Nanobody substitutions against a STAS domain protein

The target is a STAS domain-containing protein from Alphaproteobacteria.

Target sequence: MTVRREGDLIRLEGACPVEEAETLAALLLAGPDLAVEWSGCTFLHTAVVQVLLRLRPPLRGTCGDAFAARWLAPRLSVPDPS

Starting nanobody, numbered sequentially rather than by an antibody scheme: EVQLLESGGGEVQPGGSLRLSCAASGFTLSDYRMSWYRQAPGKQREWVSVITFDGFIMYAESVKGRFTISRDNAKNTLYLQMSSLRAEDTAVYYCVRARGSGYVVSEGYSPYWGQGTLVTVKP

This is the structural model for those sequences.
């Protein structure tokens, strides 16, 4: 399982394929205080990326996918427009 | 300071309708993921609906087709229109602002919750 809840965190581990997008969304909606820990993630399917961009959870760690860490993380780190 | 004030709860017969309001102050409501949650007596809180900052909307399966989330940006107010109400919809309903996003998470964050408004659907 590549997306799982661990206490107050949702951990992304290994490859996060398309079917994990719904799992991630459901976990984030069920627990509005949850943060995402993604340092163990090696791949993010576009559907999973869209969940992150849409729901914008707090993030912990540096994404293990170098492309996401360089290009995606800055877009997720910017506060919502006010 | 951030505040969320729910209103519009009350008693209603099965099949009836209510509109809940959540007046927001201290922030711009349309900049955040806003949600409704509910908690029935003796039960855990459950998610009801969400509207994201870009206007994407989702509903829990148990309320889909009966409840409508919306917002009025000019009034900085979130709404939940409830129709075809059932006894199992009886709960305290909470307006919730998710914590803002961040690549580096600060310690001690939490979402902001309103005080709740009671909805009672009489048997």
């Amino acid at each position: 399982m590549t997306v799982r809840r661990e206490g107050d965190l949702i951990r992304l581990e290994g490859a996060c394929p398309v079917e994990e997008a719904e799992t991630l969304a459901a976990l984030l909606l069920a627990g509005p205080d949850l943060a995402v820990e993604w340092s163990g993630c090696t791949f993010l399917h576009t559907a999973v990326v869209q969940v992150l961009l849409r729901l914008r959870p707090p993030l912990r760690g540096t994404c293990g996918d170098a492309f996401a860490a360089r290009w995606l993380a800055p877009r997720l780190s910017v506060p919502d427009p006010s | 300071e951030v505040q969320l004030l729910e209103s519009g709860g009350g008693e209603v017969q099965p099949g009836g309708s209510l509109r809940l309001s959540c007046a927001a102050s201290g922030f711009t409501l349309s900049d955040y993921r806003m949600s409704w949650y509910r908690q029935a007596p003796g039960k855990q809180r459950e998610w009801v609906s969400v509207i994201t900052f870009d206007g994407f909307i989702m509903y829990a399966e148990s309320v889909k087709g009966r409840f409508t989330i919306s917002r009025d940006n000019a009034k900085n107010t979130l709404y939940l229109q409830m129709s075809s109400l059932r006894a199992e919809d009886t709960a305290v309903y909470y307006c919730v602002r998710a914590r803002g996003s961040g690549y580096v998470v600060s310690e001690g964050y939490s979402p902001y919750w309103g005080q709740g408004t009671l909805v009672t659907v009489k048997p």

None of these binders has been made or assayed; all structures and binding effects are computed predictions.

We begin with D31N and Y103W, a pair predicted to be tolerated. In the binder's CDR1, Asn31 keeps target Pro81 but lets go of Ser82. In CDR3, Tyr103 hydrogen-bonds to target Thr62 and rests on Ser77; tryptophan gives up that bond but also covers Leu59, Arg60 and Ala73. The trade may be even, and the starting design remains the incumbent.

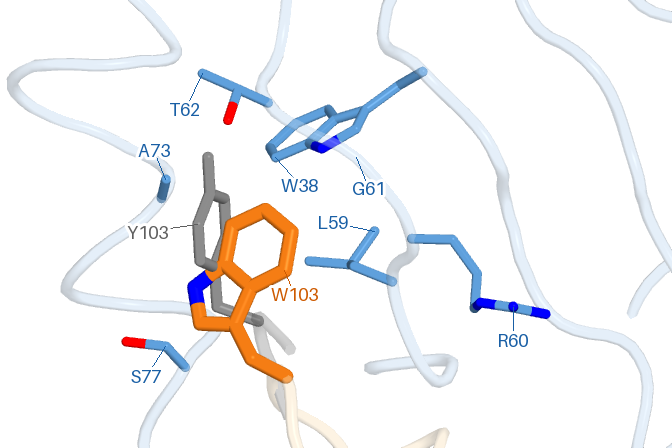
Y103W near target Leu59, Thr62 and Ser77, with the old side chain gray, the new one orange and target residues blue. Only one of the repeated predictions is pictured each time, with dashes for its possible hydrogen bonds; the text follows the consensus of the predictions, so the two can differ.

D31L with V105D leaves predicted affinity about level. Leu31 loses target Pro81 and Ser82, and Asp105 loses valine's glancing contact with target Pro58 through Arg60. These contacts seem dispensable here, and neither substitution is kept.

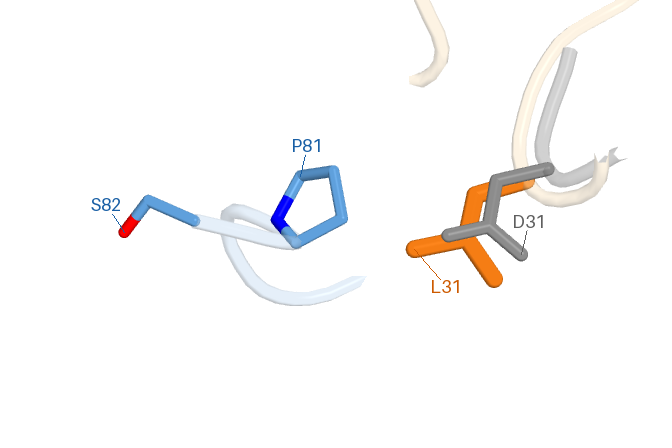
D31L beside target Pro81 and Ser82.

With T52Y and Y103L, predicted affinity falls sharply. Binder Thr52 only brushes target Arg54 and Leu55, where tyrosine might be too bulky, and Leu103 lacks the hydroxyl that reached target Thr62. The mutant cannot be placed reliably, so both explanations are conjecture.

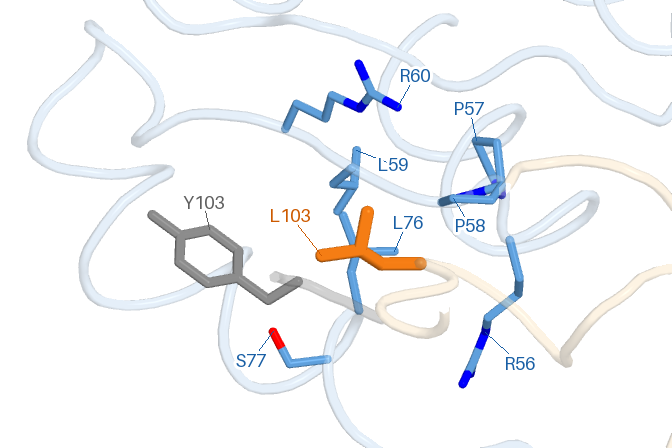
Y103L overlaid on the incumbent's pose, near target Leu59 and Ser77.

T52D with P111H is predicted to be severely damaging. Binder Pro111 lies against target Pro32 and Asp33, and histidine replaces its compact, rigid ring with a larger polar one, while position 52 acquires a charge. Without a trustworthy complex, we cannot apportion blame.

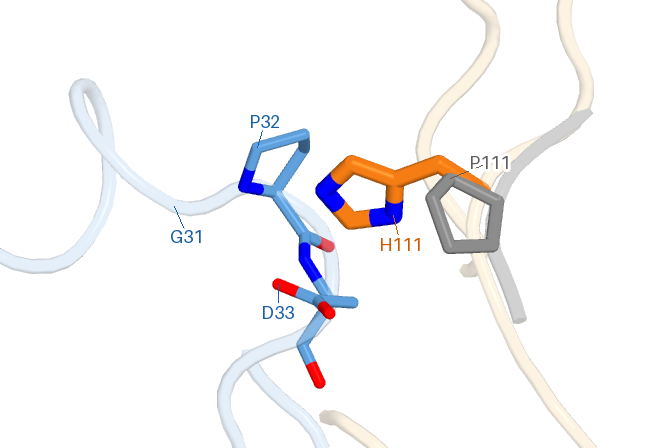
P111H overlaid on the incumbent's pose, beside target Pro32 and Asp33.

The mutant carrying V50L and Y109W underperforms in silico. Binder Val50 sits against target Leu29, whereas Tyr109 has no lasting partner. Both side chains grow, so crowding is possible, but the binding geometry is uncertain.

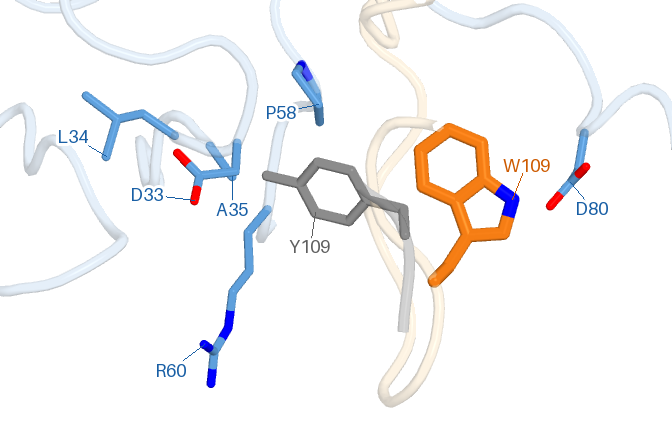
Y109W near target Asp33, Pro58 and Arg60.

D31K with S101A is predicted to be neutral. Lys31 leaves the target's tail, Ala101 leans on target Arg56 just as serine does, and binder Tyr103 picks up target Leu59. The serine hydroxyl appears unnecessary, but the incumbent stays.

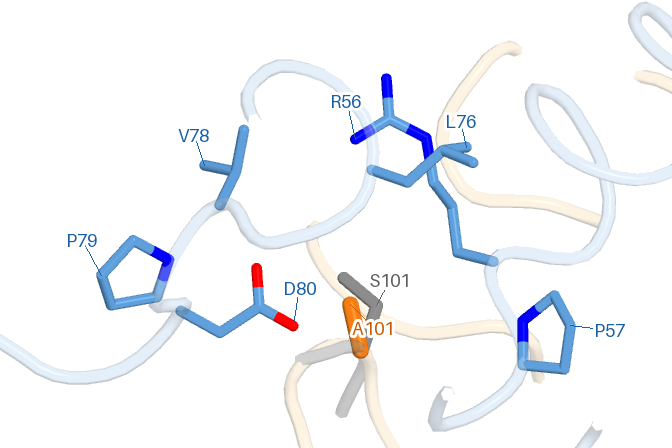
S101A near target Arg56 and Val78.

Next come D31I and S101I, and predicted affinity hardly moves. Ile31 retains target Pro81, while Ile101 trades target Arg56 for Val78, a natural partner for a hydrophobic side chain. Both positions seem permissive, with no gain to carry forward.

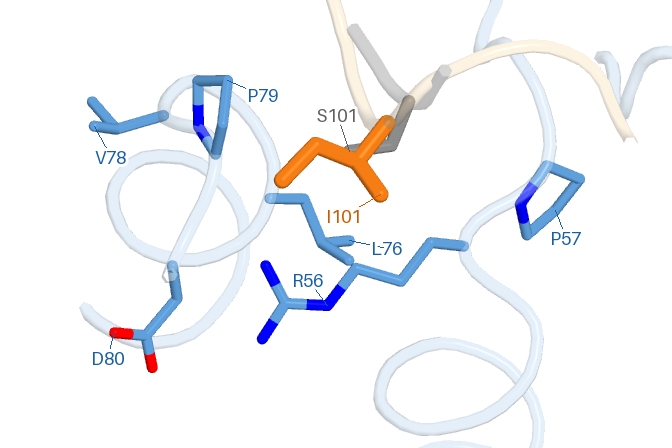
S101I near target Arg56, Leu76 and Val78.

T52Y with Y103S is predicted to be damaging, and no dependable pose emerges. Serine keeps a hydroxyl but probably cannot match tyrosine's reach to target Thr62 and Ser77. Both mutants containing Tyr52 lose ground, which casts suspicion on it, although both also remove the binder's ring at 103.

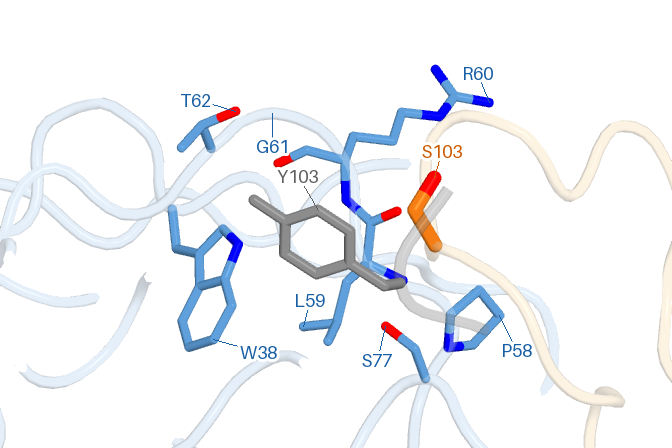
Y103S overlaid on the incumbent's pose, near target Thr62 and Ser77.

For V104Y with P111F, predicted affinity falls. Binder Val104 grazes target Leu59, and Pro111 meets target Pro32 and Asp33. Aromatic rings may be too large for these places, though the mutant's placement is too uncertain to tell.

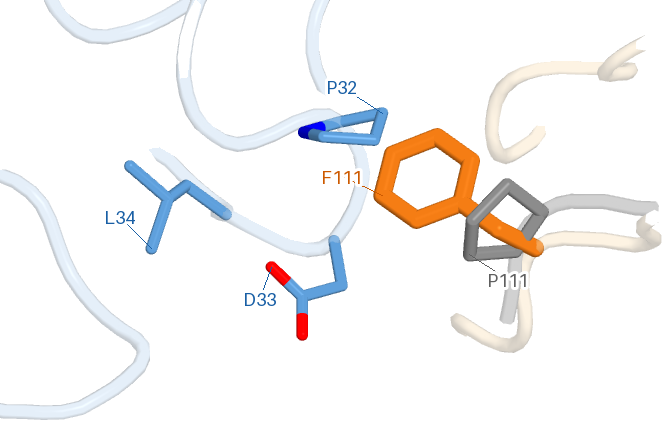
P111F beside target Pro32, Asp33 and Leu34.

A98V with Y103W outperforms the starting design in silico and becomes the incumbent. Binder Ala98 has no stable contact, but valine's extra methyl groups reach target Pro32. Trp103 loses the bond to target Thr62 and only skims Leu59, Leu76 and Val78, while binder Ser101 stops packing against target Arg56. Since Trp103 appeared earlier in a neutral pair, Val98 is the likelier contributor, though it is never tried alone.

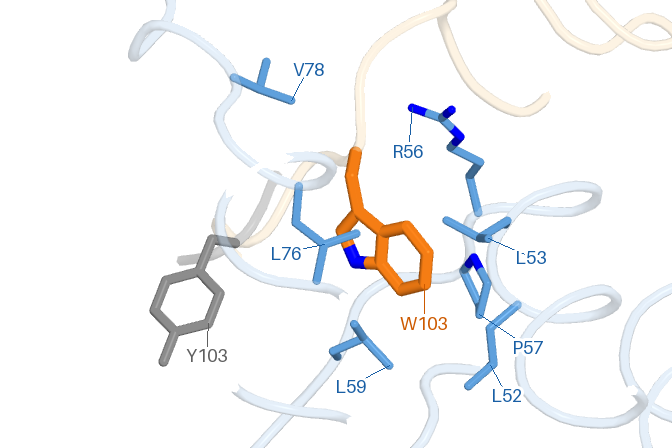
Y103W near target Leu59, Leu76 and Val78, with the old binder overlaid on the new pose.

R99Y with the reversal W103Y is predicted to be tolerated, without displacing the incumbent. Tyr99 rests on target Pro58 as arginine does, and Tyr103 lightly touches much the same surface as tryptophan. Either ring seems to serve.

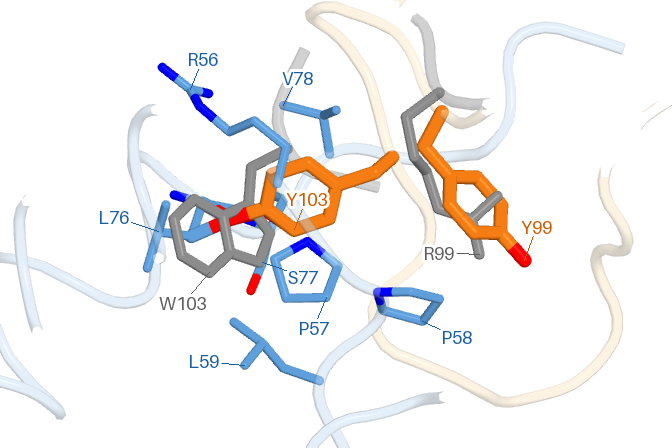
W103Y and R99Y near target Pro58, Leu59 and Val78.

R33F with P111H underperforms badly in silico, giving no reliable complex. Binder Arg33 lies along target Leu55 and hydrogen-bonds to its backbone, a bond phenylalanine's side chain cannot make. But His111 also featured in an earlier steep loss, so either substitution could be responsible.

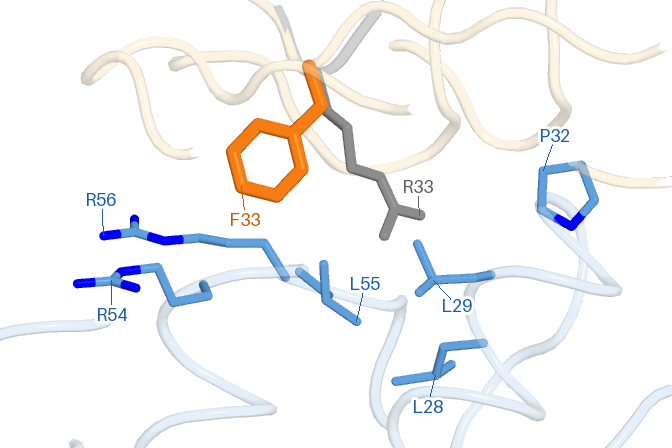
R33F overlaid on the incumbent's pose, near target Leu29 and Leu55.

G102L with V104L makes little difference to predicted affinity and is set aside. Leu102 loses glycine's faint contact with target Arg56 and Val78, while Leu104, like valine, just grazes target Leu59. The added hydrophobic bulk apparently finds nothing to fill.

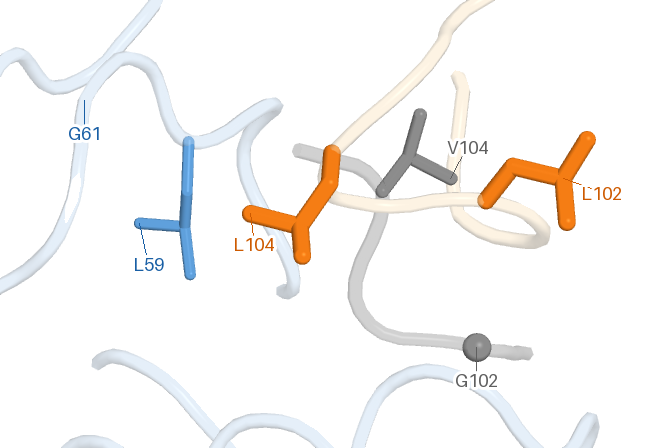
G102L and V104L near target Leu59 and Gly61, with the old binder overlaid on the new pose.

R33Q with F56I is predicted to be damaging. The shorter, neutral Gln33 loses the hydrogen bond to target Leu55. Ile56 still meets target Arg54, but the binder shifts: its Asp54 loses a salt bridge to that arginine, and its Trp113 leaves target Pro32. One or both original side chains may hold the binder in register.

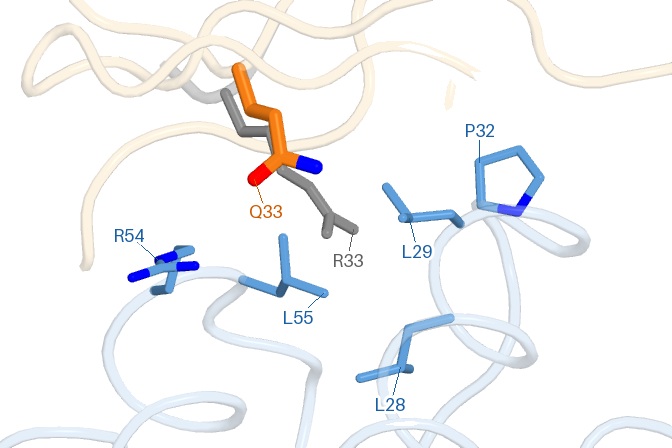
R33Q near target Arg54 and Leu55.

M58A with W103R is predicted to be tolerated, although the binder moves. Ala58 no longer reaches target Leu29 as methionine does, and Arg103 keeps only a light touch on target Val78. The contacts do not explain why this costs so little. The incumbent stands.

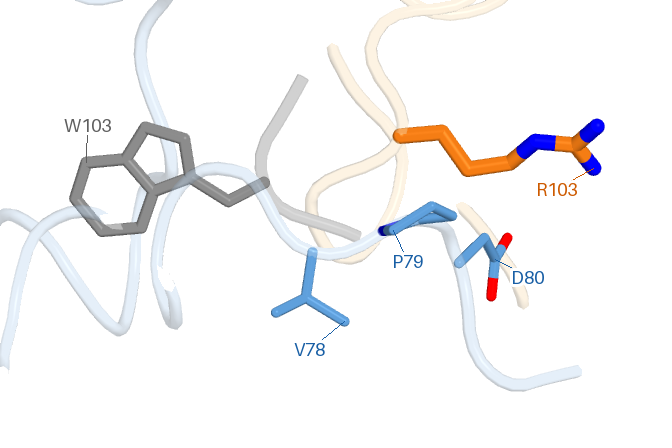
W103R near target Val78, Pro79 and Asp80, with the old binder overlaid on the new pose.

With S101G and G108S, predicted affinity rises, and both are carried forward. Gly101, like serine, bonds to target Arg56 through its main chain, here backbone to backbone, while Ser108 has no steady partner. Around them, binder Gly102 gains a backbone bond with target Leu59, Trp103 settles on target Ala73, and Tyr32 meets target Asp80, though Trp113 leaves target Pro32. Relocating a flexible glycine may let CDR3 fit better, but we cannot separate the substitutions.

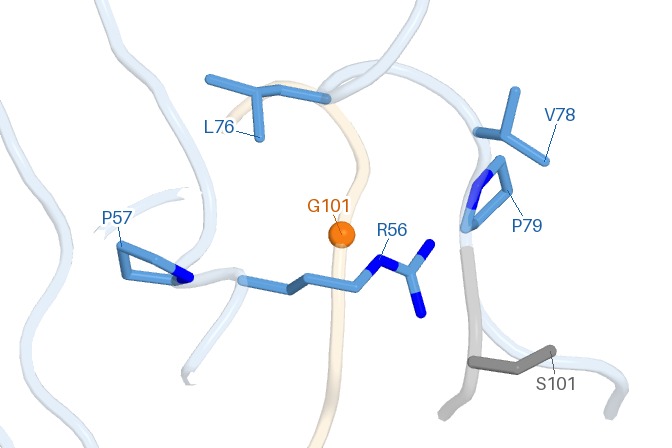
S101G near target Arg56 and Val78, with the old binder overlaid on the new pose.

D31N with Y32A is predicted to be advantageous, giving a new incumbent. Asn31 keeps target Pro81 and adds a hydrogen bond to the Ser82 backbone. Ala32 surrenders tyrosine's packing on target Asp80 and its bond to Pro81, but binder Arg99 now bonds to the Asp80 backbone. At target Pro32, binder Trp113 returns and Val98 withdraws. Asn31 brought no gain in its earlier pairing, so perhaps removing the ring lets the target's tail settle differently.

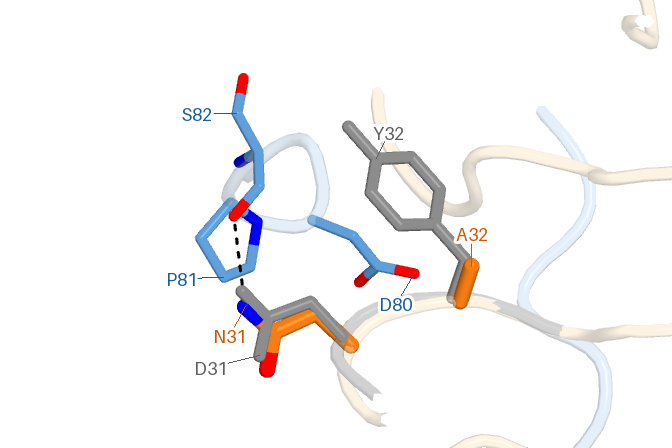
D31N and Y32A beside target Asp80, Pro81 and Ser82.

T52V with P111V outperforms the incumbent in silico and replaces it. Val52 preserves threonine's shape and its contact with target Arg54, while Val111 keeps target Pro32 and releases Asp33. Binder Arg33 regains its bond to target Leu55, Val104 meets target Arg60, and Ser108 meets target Pro79, as Trp113 disengages again. Compact nonpolar residues may suit both positions, where aromatic or charged replacements appeared only in losing pairs.

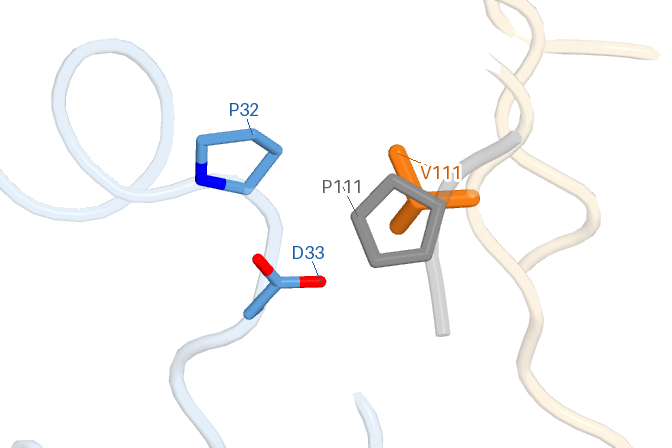
P111V beside target Pro32 and Asp33.

With M58I and R99Y, predicted affinity falls steeply. Ile58 scarcely reaches target Leu29. Tyr99 still lies against target Asp80 but loses arginine's hydrogen bond, and the binder's backbone bonds from Gly100 to target Asp80 and from Gly102 to target Leu76 disappear. Both positions accepted changes earlier; plausibly Arg99 matters more now that it helps hold the target's tail.

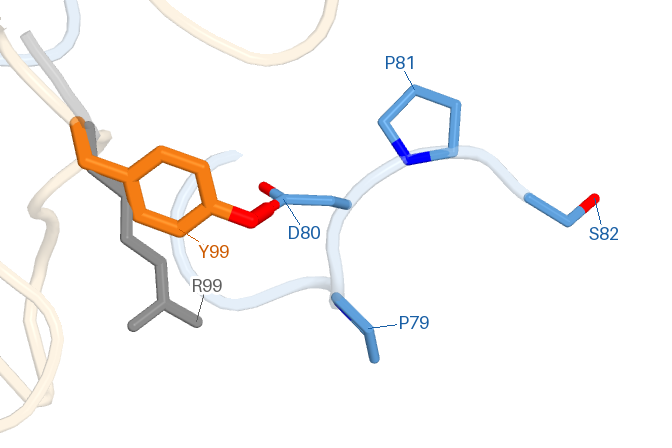
R99Y near target Pro79, Asp80 and Pro81.

The best design overall carries D31N, Y32A, T52V, A98V, S101G, Y103W, G108S and P111V. It far outperforms the start in silico, with a confidently modelled interface.

Final sequence: EVQLLESGGGEVQPGGSLRLSCAASGFTLSNARMSWYRQAPGKQREWVSVIVFDGFIMYAESVKGRFTISRDNAKNTLYLQMSSLRAEDTAVYYCVRVRGGGWVVSESYSVYWGQGTLVTVKP

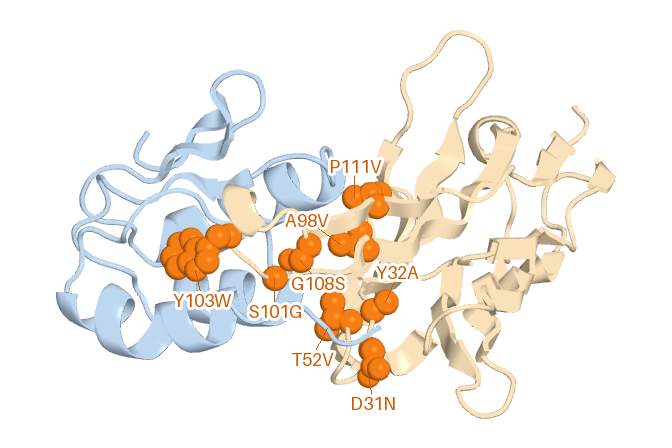
The final complex, with the target pale blue, the binder pale orange and side chains that differ from the start as orange spheres.

So what does this target want? The predictions favor a binder that hydrogen-bonds to its exposed backbone. In CDR3, Gly100 pairs with target Asp80, Gly101 with target Arg56, and Gly102 with target Leu59 and Leu76, while Val104 also bonds to Leu59. Polar binder side chains extend the pattern, with Asn31, Arg33 and Arg99 reaching the backbone of target Ser82, Leu55 and Asp80, respectively.

They also favor hydrophobic cover. Binder Tyr37, Trp47, Val50 and Met58 surround target Leu29, a compact Val111 meets target Pro32, and Trp103 spreads over target Leu59, Ala73 and Ser77. Target Arg54 takes packing from binder Val52 and Phe56 and an opposite charge from Asp54.

The cautions all come from paired substitutions. The predictions argue against tyrosine or aspartate at binder position 52, aromatic rings at 111, giving up Arg33, and replacing Arg99 once it engages the target's tail.